Reading mutations in a minibinder against a Brassicaceae disease resistance protein

The surface that this 90-residue binder covers on a Brassicaceae disease resistance protein (possibly a single domain of it) comprises an exposed strand edge, the loops at either end and a neighbouring helical patch.

Target sequence: MGGICNFLSLVDVNIFNCEGLRELTFLIFAPKLRSLSVRYAEDLEDIINEEKACEGEESGIVPFPELKYLWLGGLPKLKNIYWKPLPFLCLEKISIGECPNLRKLPLDSTSGKQGENGCTIRYKDSRWIEGVKWADEATKKRFLPSCELVPLI

Starting binder: MEEVLRIIRKLYRSPFPDLPPGSLRLFILALDLRLYVFFTGSEEELYEIDDEEELREVFEKHGEAANPEFLKFFRSALEDLKAKRKKAER

Here is the predicted structure of the unmutated complex.
Amino acid sequence: MGGICNFLSLVDVNIFNCEGLRELTFLIFAPKLRSLSVRYAEDLEDIINEEKACEGEESGIVPFPELKYLWLGGLPKLKNIYWKPLPFLCLEKISIGECPNLRKLPLDSTSGKQGENGCTIRYKDSRWIEGVKWADEATKKRFLPSCELVPLI
Amino acid sequence: MEEVLRIIRKLYRSPFPDLPPGSLRLFILALDLRLYVFFTGSEEELYEIDDEEELREVFEKHGEAANPEFLKFFRSALEDLKAKRKKAER
């Protein structure tokens, strides 16, 4: 029985100062992941790369079903997290620092943890957040009030 | 190795009071042109990784079969670091 082997217990991944990484598509195989932090990966272009994710029979896998925290910082070439909106049903916090080429987030108006302590977006630079292309007006209306400037991230 | 652990402990903040039993936490760091992988769970362990076979073995030691896509993604980074180390040694 050949098959793709999921990470069964991996809940927290931190990647720091790793050059040569262009994408992290292997994360689609980590369904228990609750926290992802990627900082100072100078060559990173995608978190989940569409072409690689669609090559195999795993094209229907929806990544990050349990992710609560996402921190992306110091990623000069990063342009995509995911190529379309994700449910992110558990996502509570996104922190984006120094990702100048990341101009859209994989969110729609239903994305992210719902309710009283929903999903907060922390950003480092006002020019970045002003340049974000939202999926639609409903998405912008939902998330913009939860955006918080944190210069030190 | 002691300096690497100090850096990881300063950078690592895991606020999860309700983690499932046997949860695995992974920290991957490049420092001084070397690749380090730090695992926490039942025991903490730090590894210096020089090739993808070592990475596969480390994951298997911690109860995770290394996914082939995972190994493939780190191959380029490992070779880049090796090349830079050779230049620095001259």

The binder's first strand pairs with the target's strand around Asp12 to Phe16, while its third helix lies against target Leu21, Phe26 and Phe29. All structures and outcomes here come from computer prediction, and none from experiment. Each mutant is made from the running best and compared with it, and mutations always refer to the binder.

Problem: What does p.Glu69Asn, in the third helix, do?

Solution: Predicted affinity is about the same, so the starting design stays. Glu69 rests against target Phe29, whereas the shorter Asn only grazes target Glu58. The Phe29 contact appears dispensable.

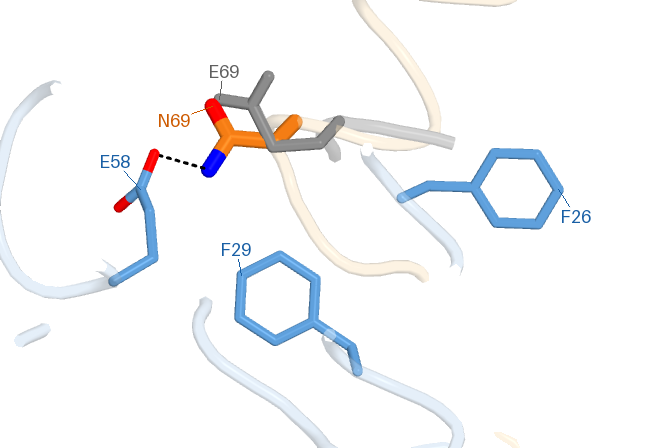
p.Glu69Asn near target Phe26, Phe29 and Glu58, with the old side chain gray, the new one orange and target residues blue. Dashes in these pictures mark polar contacts in a single prediction; a bond that most other predictions lack is treated as absent in the text.

Problem: How do p.Gly22Asp and p.Ser23Tyr, just before the first strand, fare together?

Solution: The modelled interface deteriorates sharply, and the pair is dropped. Gly22 skims target Ser9 and Ser23 lies against target Val11, but the mutant cannot be placed reliably. Larger side chains may crowd this loop, though either mutation could be responsible.

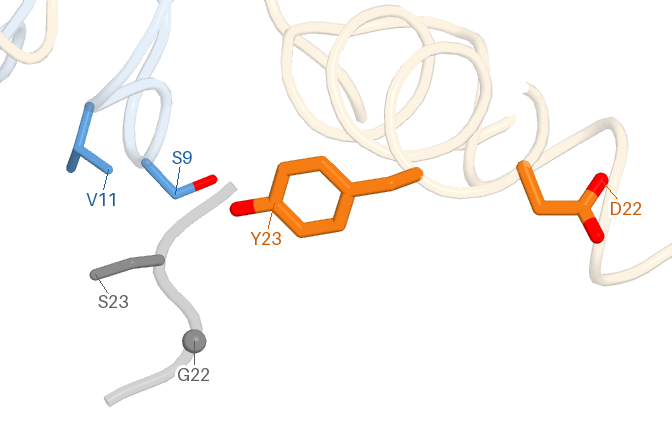
p.Gly22Asp and p.Ser23Tyr laid onto the earlier pose, beside target Ser9 and Val11.

Problem: What follows from p.Ile28Leu in the first strand with p.Phe74Lys in the third helix?

Solution: The pair is predicted to weaken binding and is discarded. Leu28 keeps Ile28's backbone hydrogen bonds to target Asn14 and Phe16 and its packing on target Ile15. Lys74 gives up Phe74's contact with target Phe26 and merely brushes target Cys18 and Leu21. Replacing a ring with a charge at this hydrophobic patch is the likelier cause, but is not tested alone.

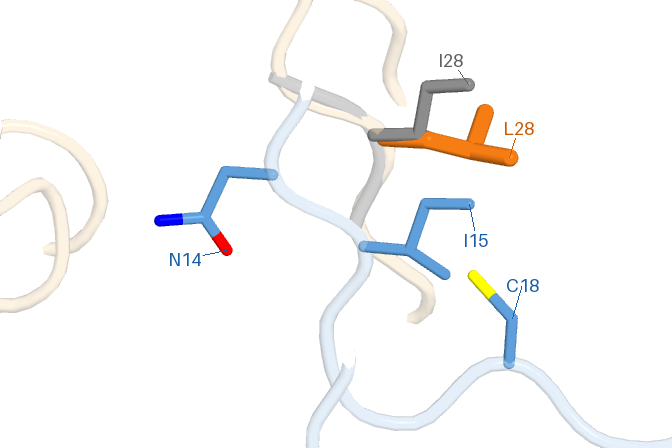
p.Ile28Leu with target Asn14, Ile15 and Cys18.

Problem: Consider p.Phe27Lys in the first strand and p.Glu64Asp in a loop. What happens?

Solution: Little changes in predicted affinity, and neither is kept. Lys27 retains target Asn14 but loses target Phe16. The shorter Asp64 lets go of target Leu8 while still touching target Phe7 and hydrogen bonding to target Ser9. A new salt bridge from binder Arg25 to target Asp12 may offset the losses.

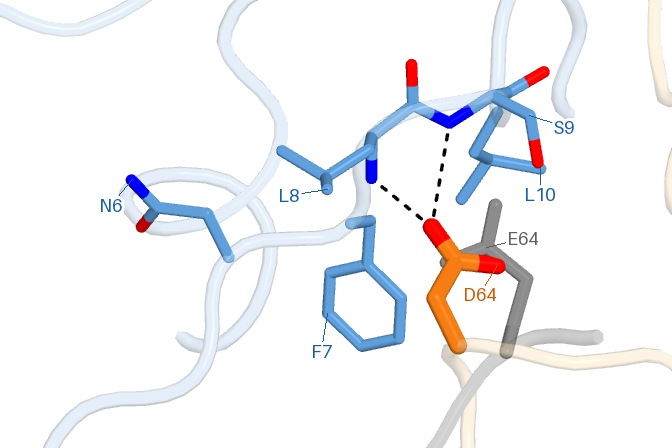
p.Glu64Asp along target Asn6 to Leu10.

Problem: What about p.Phe27Trp with p.Lys84Val, late in the third helix?

Solution: This is a predicted loss, so the running best stands. Trp27 loses target Phe16, and Val84 cannot reproduce Lys84's salt bridge to target Glu19. Since Lys27 shed the same Phe16 contact without evident cost, the missing bridge is a plausible culprit, although tryptophan's bulk may also matter.

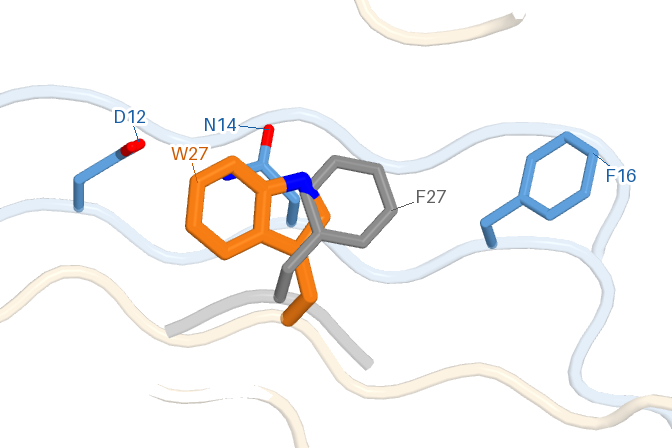
p.Phe27Trp with target Asp12, Asn14 and Phe16.

Problem: How does p.Leu29Phe, in the first strand, combine with p.Glu69Met?

Solution: The modelled interface is essentially unchanged, and the pair is set aside. Position 29 still meets target Phe16 and position 69 still meets target Phe29. These nonpolar replacements reach no new partners.

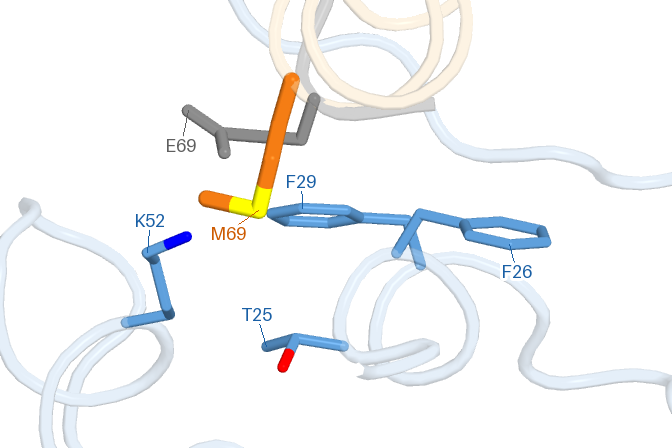
p.Glu69Met among target Thr25, Phe26, Phe29 and Lys52.

Problem: What is the effect of p.Pro17Glu in a loop with p.Asp80Arg in the third helix?

Solution: Predicted affinity is higher, and this mutant becomes the running best. Asp80 sits near the like-charged target Asp43, whereas Arg80 forms salt bridges with Asp43 and target Glu19. Position 17 has no lasting target contact either way. Turning repulsion into attraction probably explains the gain, though the two mutations are not separated.

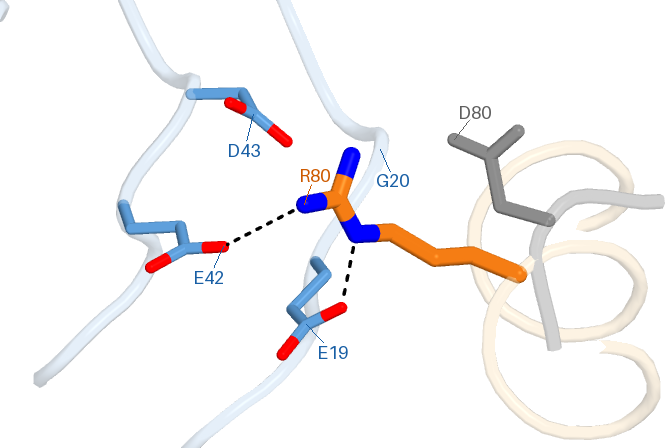
p.Asp80Arg with target Glu19, Gly20, Glu42 and Asp43.

Problem: How does the binder respond to p.Leu26Glu in the first strand and p.Phe70Val in the third helix?

Solution: A large predicted loss rules the pair out. Leu26 makes backbone hydrogen bonds to target Asp12 and Asn14, and Phe70 packs against target Phe7 and Phe26. The mutant has no dependable pose. A carboxylate in the paired strand may be hard to accommodate, and valine offers less nonpolar surface than phenylalanine.

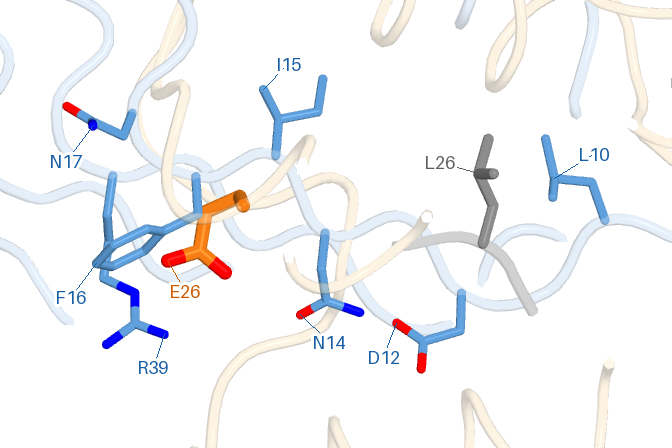
p.Leu26Glu laid onto the earlier pose, near target Leu10, Asp12, Asn14 and Ile15.

Problem: What does the loop mutation p.Ser14Glu do alone?

Solution: The modelled interface improves, and Glu14 is carried forward. Ser14 hydrogen bonds to target Asp12, yet Glu14 has no persistent partner in this model. Binder Phe16 gains contact with that Asp12, and binder Phe73 shifts onto target Leu21 and Leu24. The contacts do not clearly explain the gain.

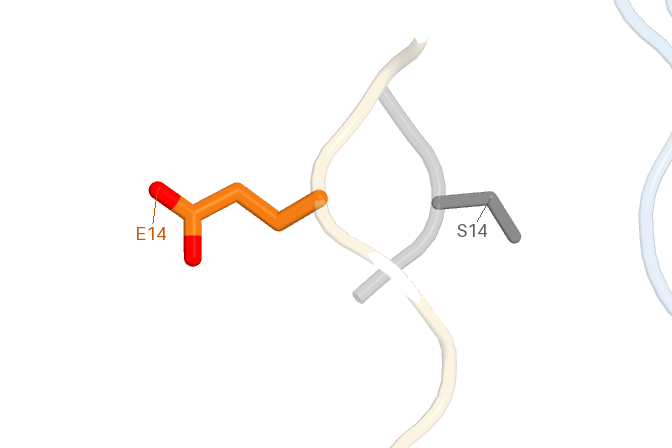
p.Ser14Glu with the old binder laid onto the new pose and no target residue close enough to draw.

Problem: What comes of p.Leu11Ile in the first helix?

Solution: It is predicted to weaken binding greatly, so Leu11 stays. Both isomers touch target Phe16, but Ile11 lacks Leu11's backbone hydrogen bond to target Arg39. Isoleucine branches closer to the backbone and may displace this part of the helix.

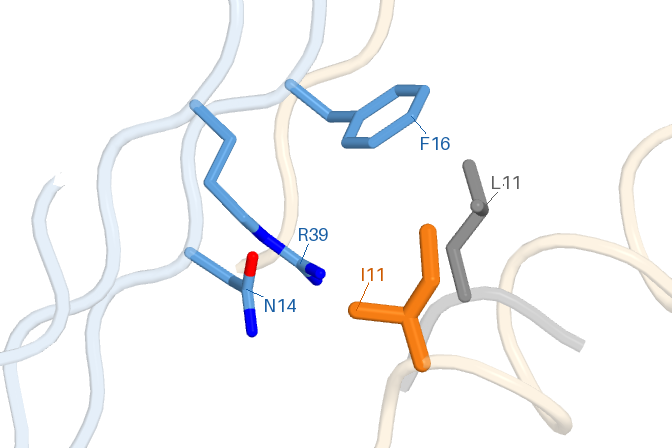
p.Leu11Ile with target Asn14, Phe16 and Arg39.

Problem: What do p.Phe73Ala and p.Ser76Gly, both in the third helix, produce?

Solution: They give a predicted gain and join the running best. Phe73 contacts target Leu21, Leu24 and Phe26, while Ala73 keeps only Phe26. Gly76 loses Ser76's hydrogen bond to the backbone of target Gly20. Binder Phe74, however, now packs on target Leu21 and Phe26, suggesting that smaller neighbours let it settle in. Neither mutation can be credited alone.

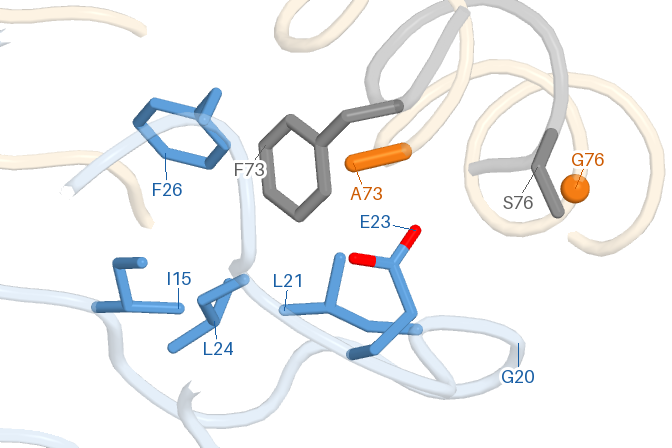
p.Phe73Ala and p.Ser76Gly near target Gly20, Leu21, Leu24 and Phe26.

Problem: How do p.Arg25Glu and p.Phe27Leu, both in the first strand, turn out?

Solution: Predicted affinity is far lower, and both are rejected. Arg25 forms a salt bridge with target Asp12, and Phe27 lies on target Asn14 and Phe16. No trustworthy pose emerges for the mutant. Setting an acid opposite Asp12 is the likely problem, especially as position 27 accepted lysine earlier, but Leu27 may contribute.

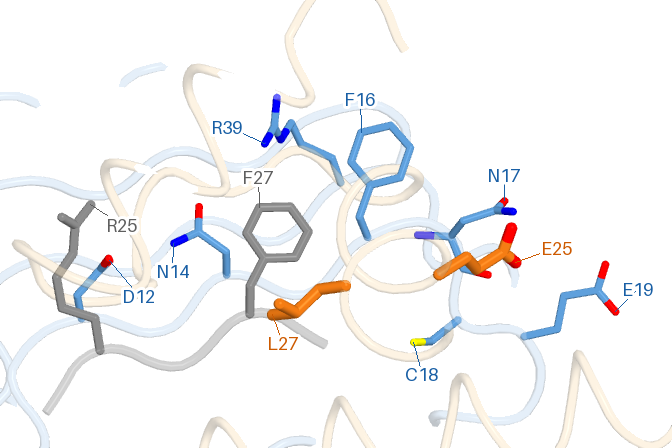
p.Arg25Glu and p.Phe27Leu laid onto the earlier pose, near target Asp12, Asn14 and Phe16.

Problem: What does p.Ala77Ile do in the third helix?

Solution: Predicted binding holds roughly level, and Ala77 remains. Alanine lightly touches target Glu19, Gly20 and Leu21, while isoleucine packs against the latter two. There seems to be room for the bulk, but no clear reward.

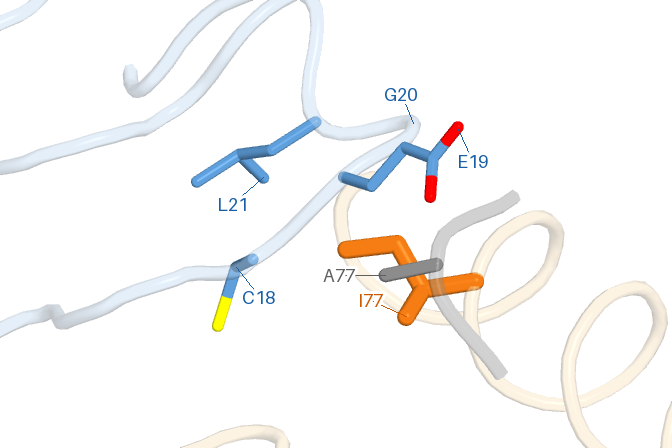
p.Ala77Ile along target Cys18 to Leu21.

Problem: What results when p.Arg34Asn, in the second strand, accompanies p.Phe70Val?

Solution: The pair is expected to hurt binding and is not retained. Binder position 34 has no stable target contact before or after. Val70 still reaches target Phe7 and Phe26, but presumably fills the space less well than a ring. Both Val70 mutants fare worse, which casts suspicion on valine without isolating it.

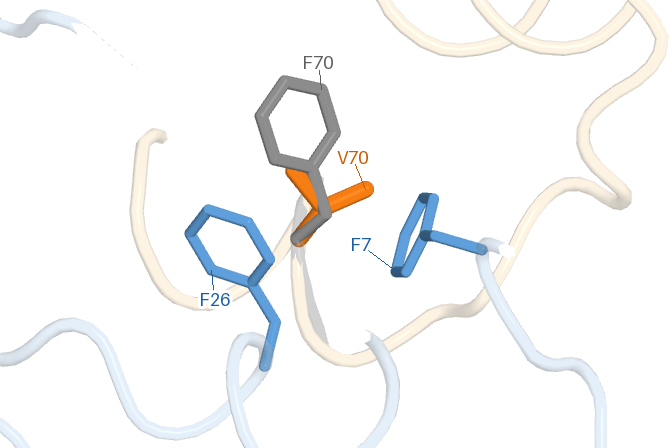
p.Phe70Val with target Phe7 and Phe26.

Problem: What happens with the loop mutations p.Phe16Val and p.Asp18Glu?

Solution: The prediction hardly moves, and the running best stands. Binder Phe16 rests on target Asp12, Ser35 and Tyr69, and valine loses that packing. Either acid at position 18 just skirts target Arg34. The ring's contacts apparently matter less than their extent suggests.

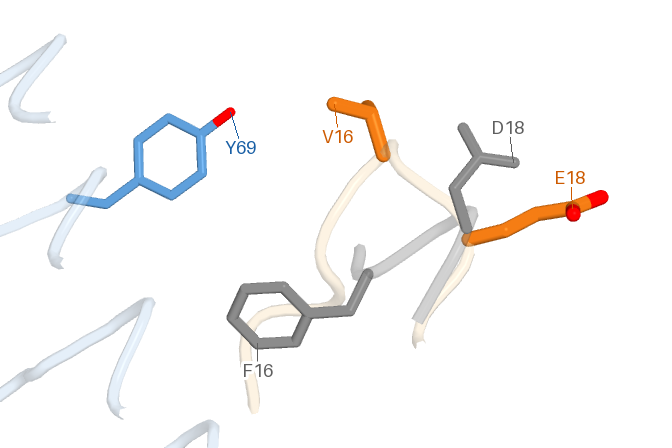
p.Phe16Val and p.Asp18Glu near target Tyr69, with the old binder laid onto the new pose.

Problem: What is the outcome of p.Lys72Ser in the third helix?

Solution: Predicted affinity stays much the same, so Lys72 is kept. Lysine only grazes target Lys52, whereas serine hydrogen bonds to it, and binder Glu69 gains a salt bridge to it too. These polar contacts may add little because water competes for them.

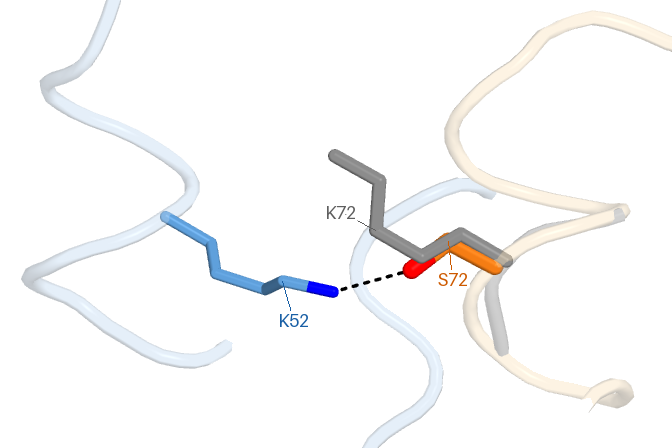
p.Lys72Ser beside target Lys52.

The overall best carries p.Ser14Glu, p.Pro17Glu, p.Phe73Ala, p.Ser76Gly and p.Asp80Arg. Its predicted affinity is far higher than the starting design's, and its interface is modelled with confidence. Here Glu14 forms a salt bridge with target Lys93, a possible benefit not seen when it was introduced.

Final binder: MEEVLRIIRKLYREPFEDLPPGSLRLFILALDLRLYVFFTGSEEELYEIDDEEELREVFEKHGEAANPEFLKAFRGALERLKAKRKKAER

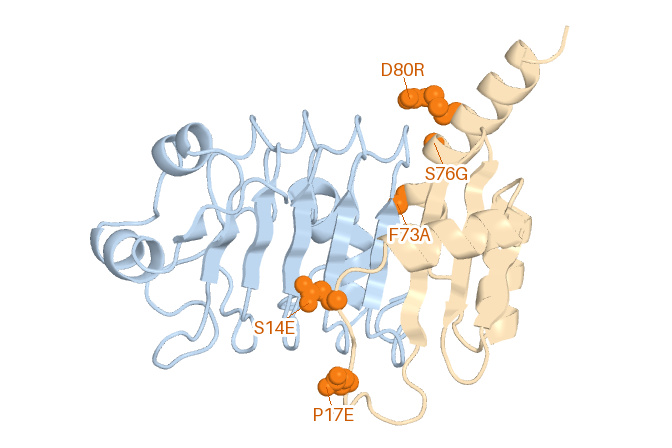
The final complex, with the target pale blue, the binder pale orange and side chains that differ from the start as orange spheres.

Against this target, the predictions favor a binder strand whose backbone at positions 24, 26, 28 and 30 pairs with the target from Ser9 to Asn17, with leucine at binder position 11 beside target Phe16 and Arg39. They favor positive side chains opposite the target's acids: Arg25 at Asp12, Arg80 at Glu19 and Asp43, and Lys84 at Glu19. The hydrophobic patch of target Phe7, Leu21 and Phe26 appears to suit rings at binder positions 70 and 74, with small residues at 73 and 76. Glutamate is preferred to serine at binder position 14, while 16, 29, 69, 72 and 77 tolerate the replacements tried.

The predictions argue most directly against isoleucine at binder position 11. On the less certain evidence of paired mutations, they also disfavor bulk at 22 and 23, acids at 25, 26 and 80, lysine at 74, and valine at 70 or 84.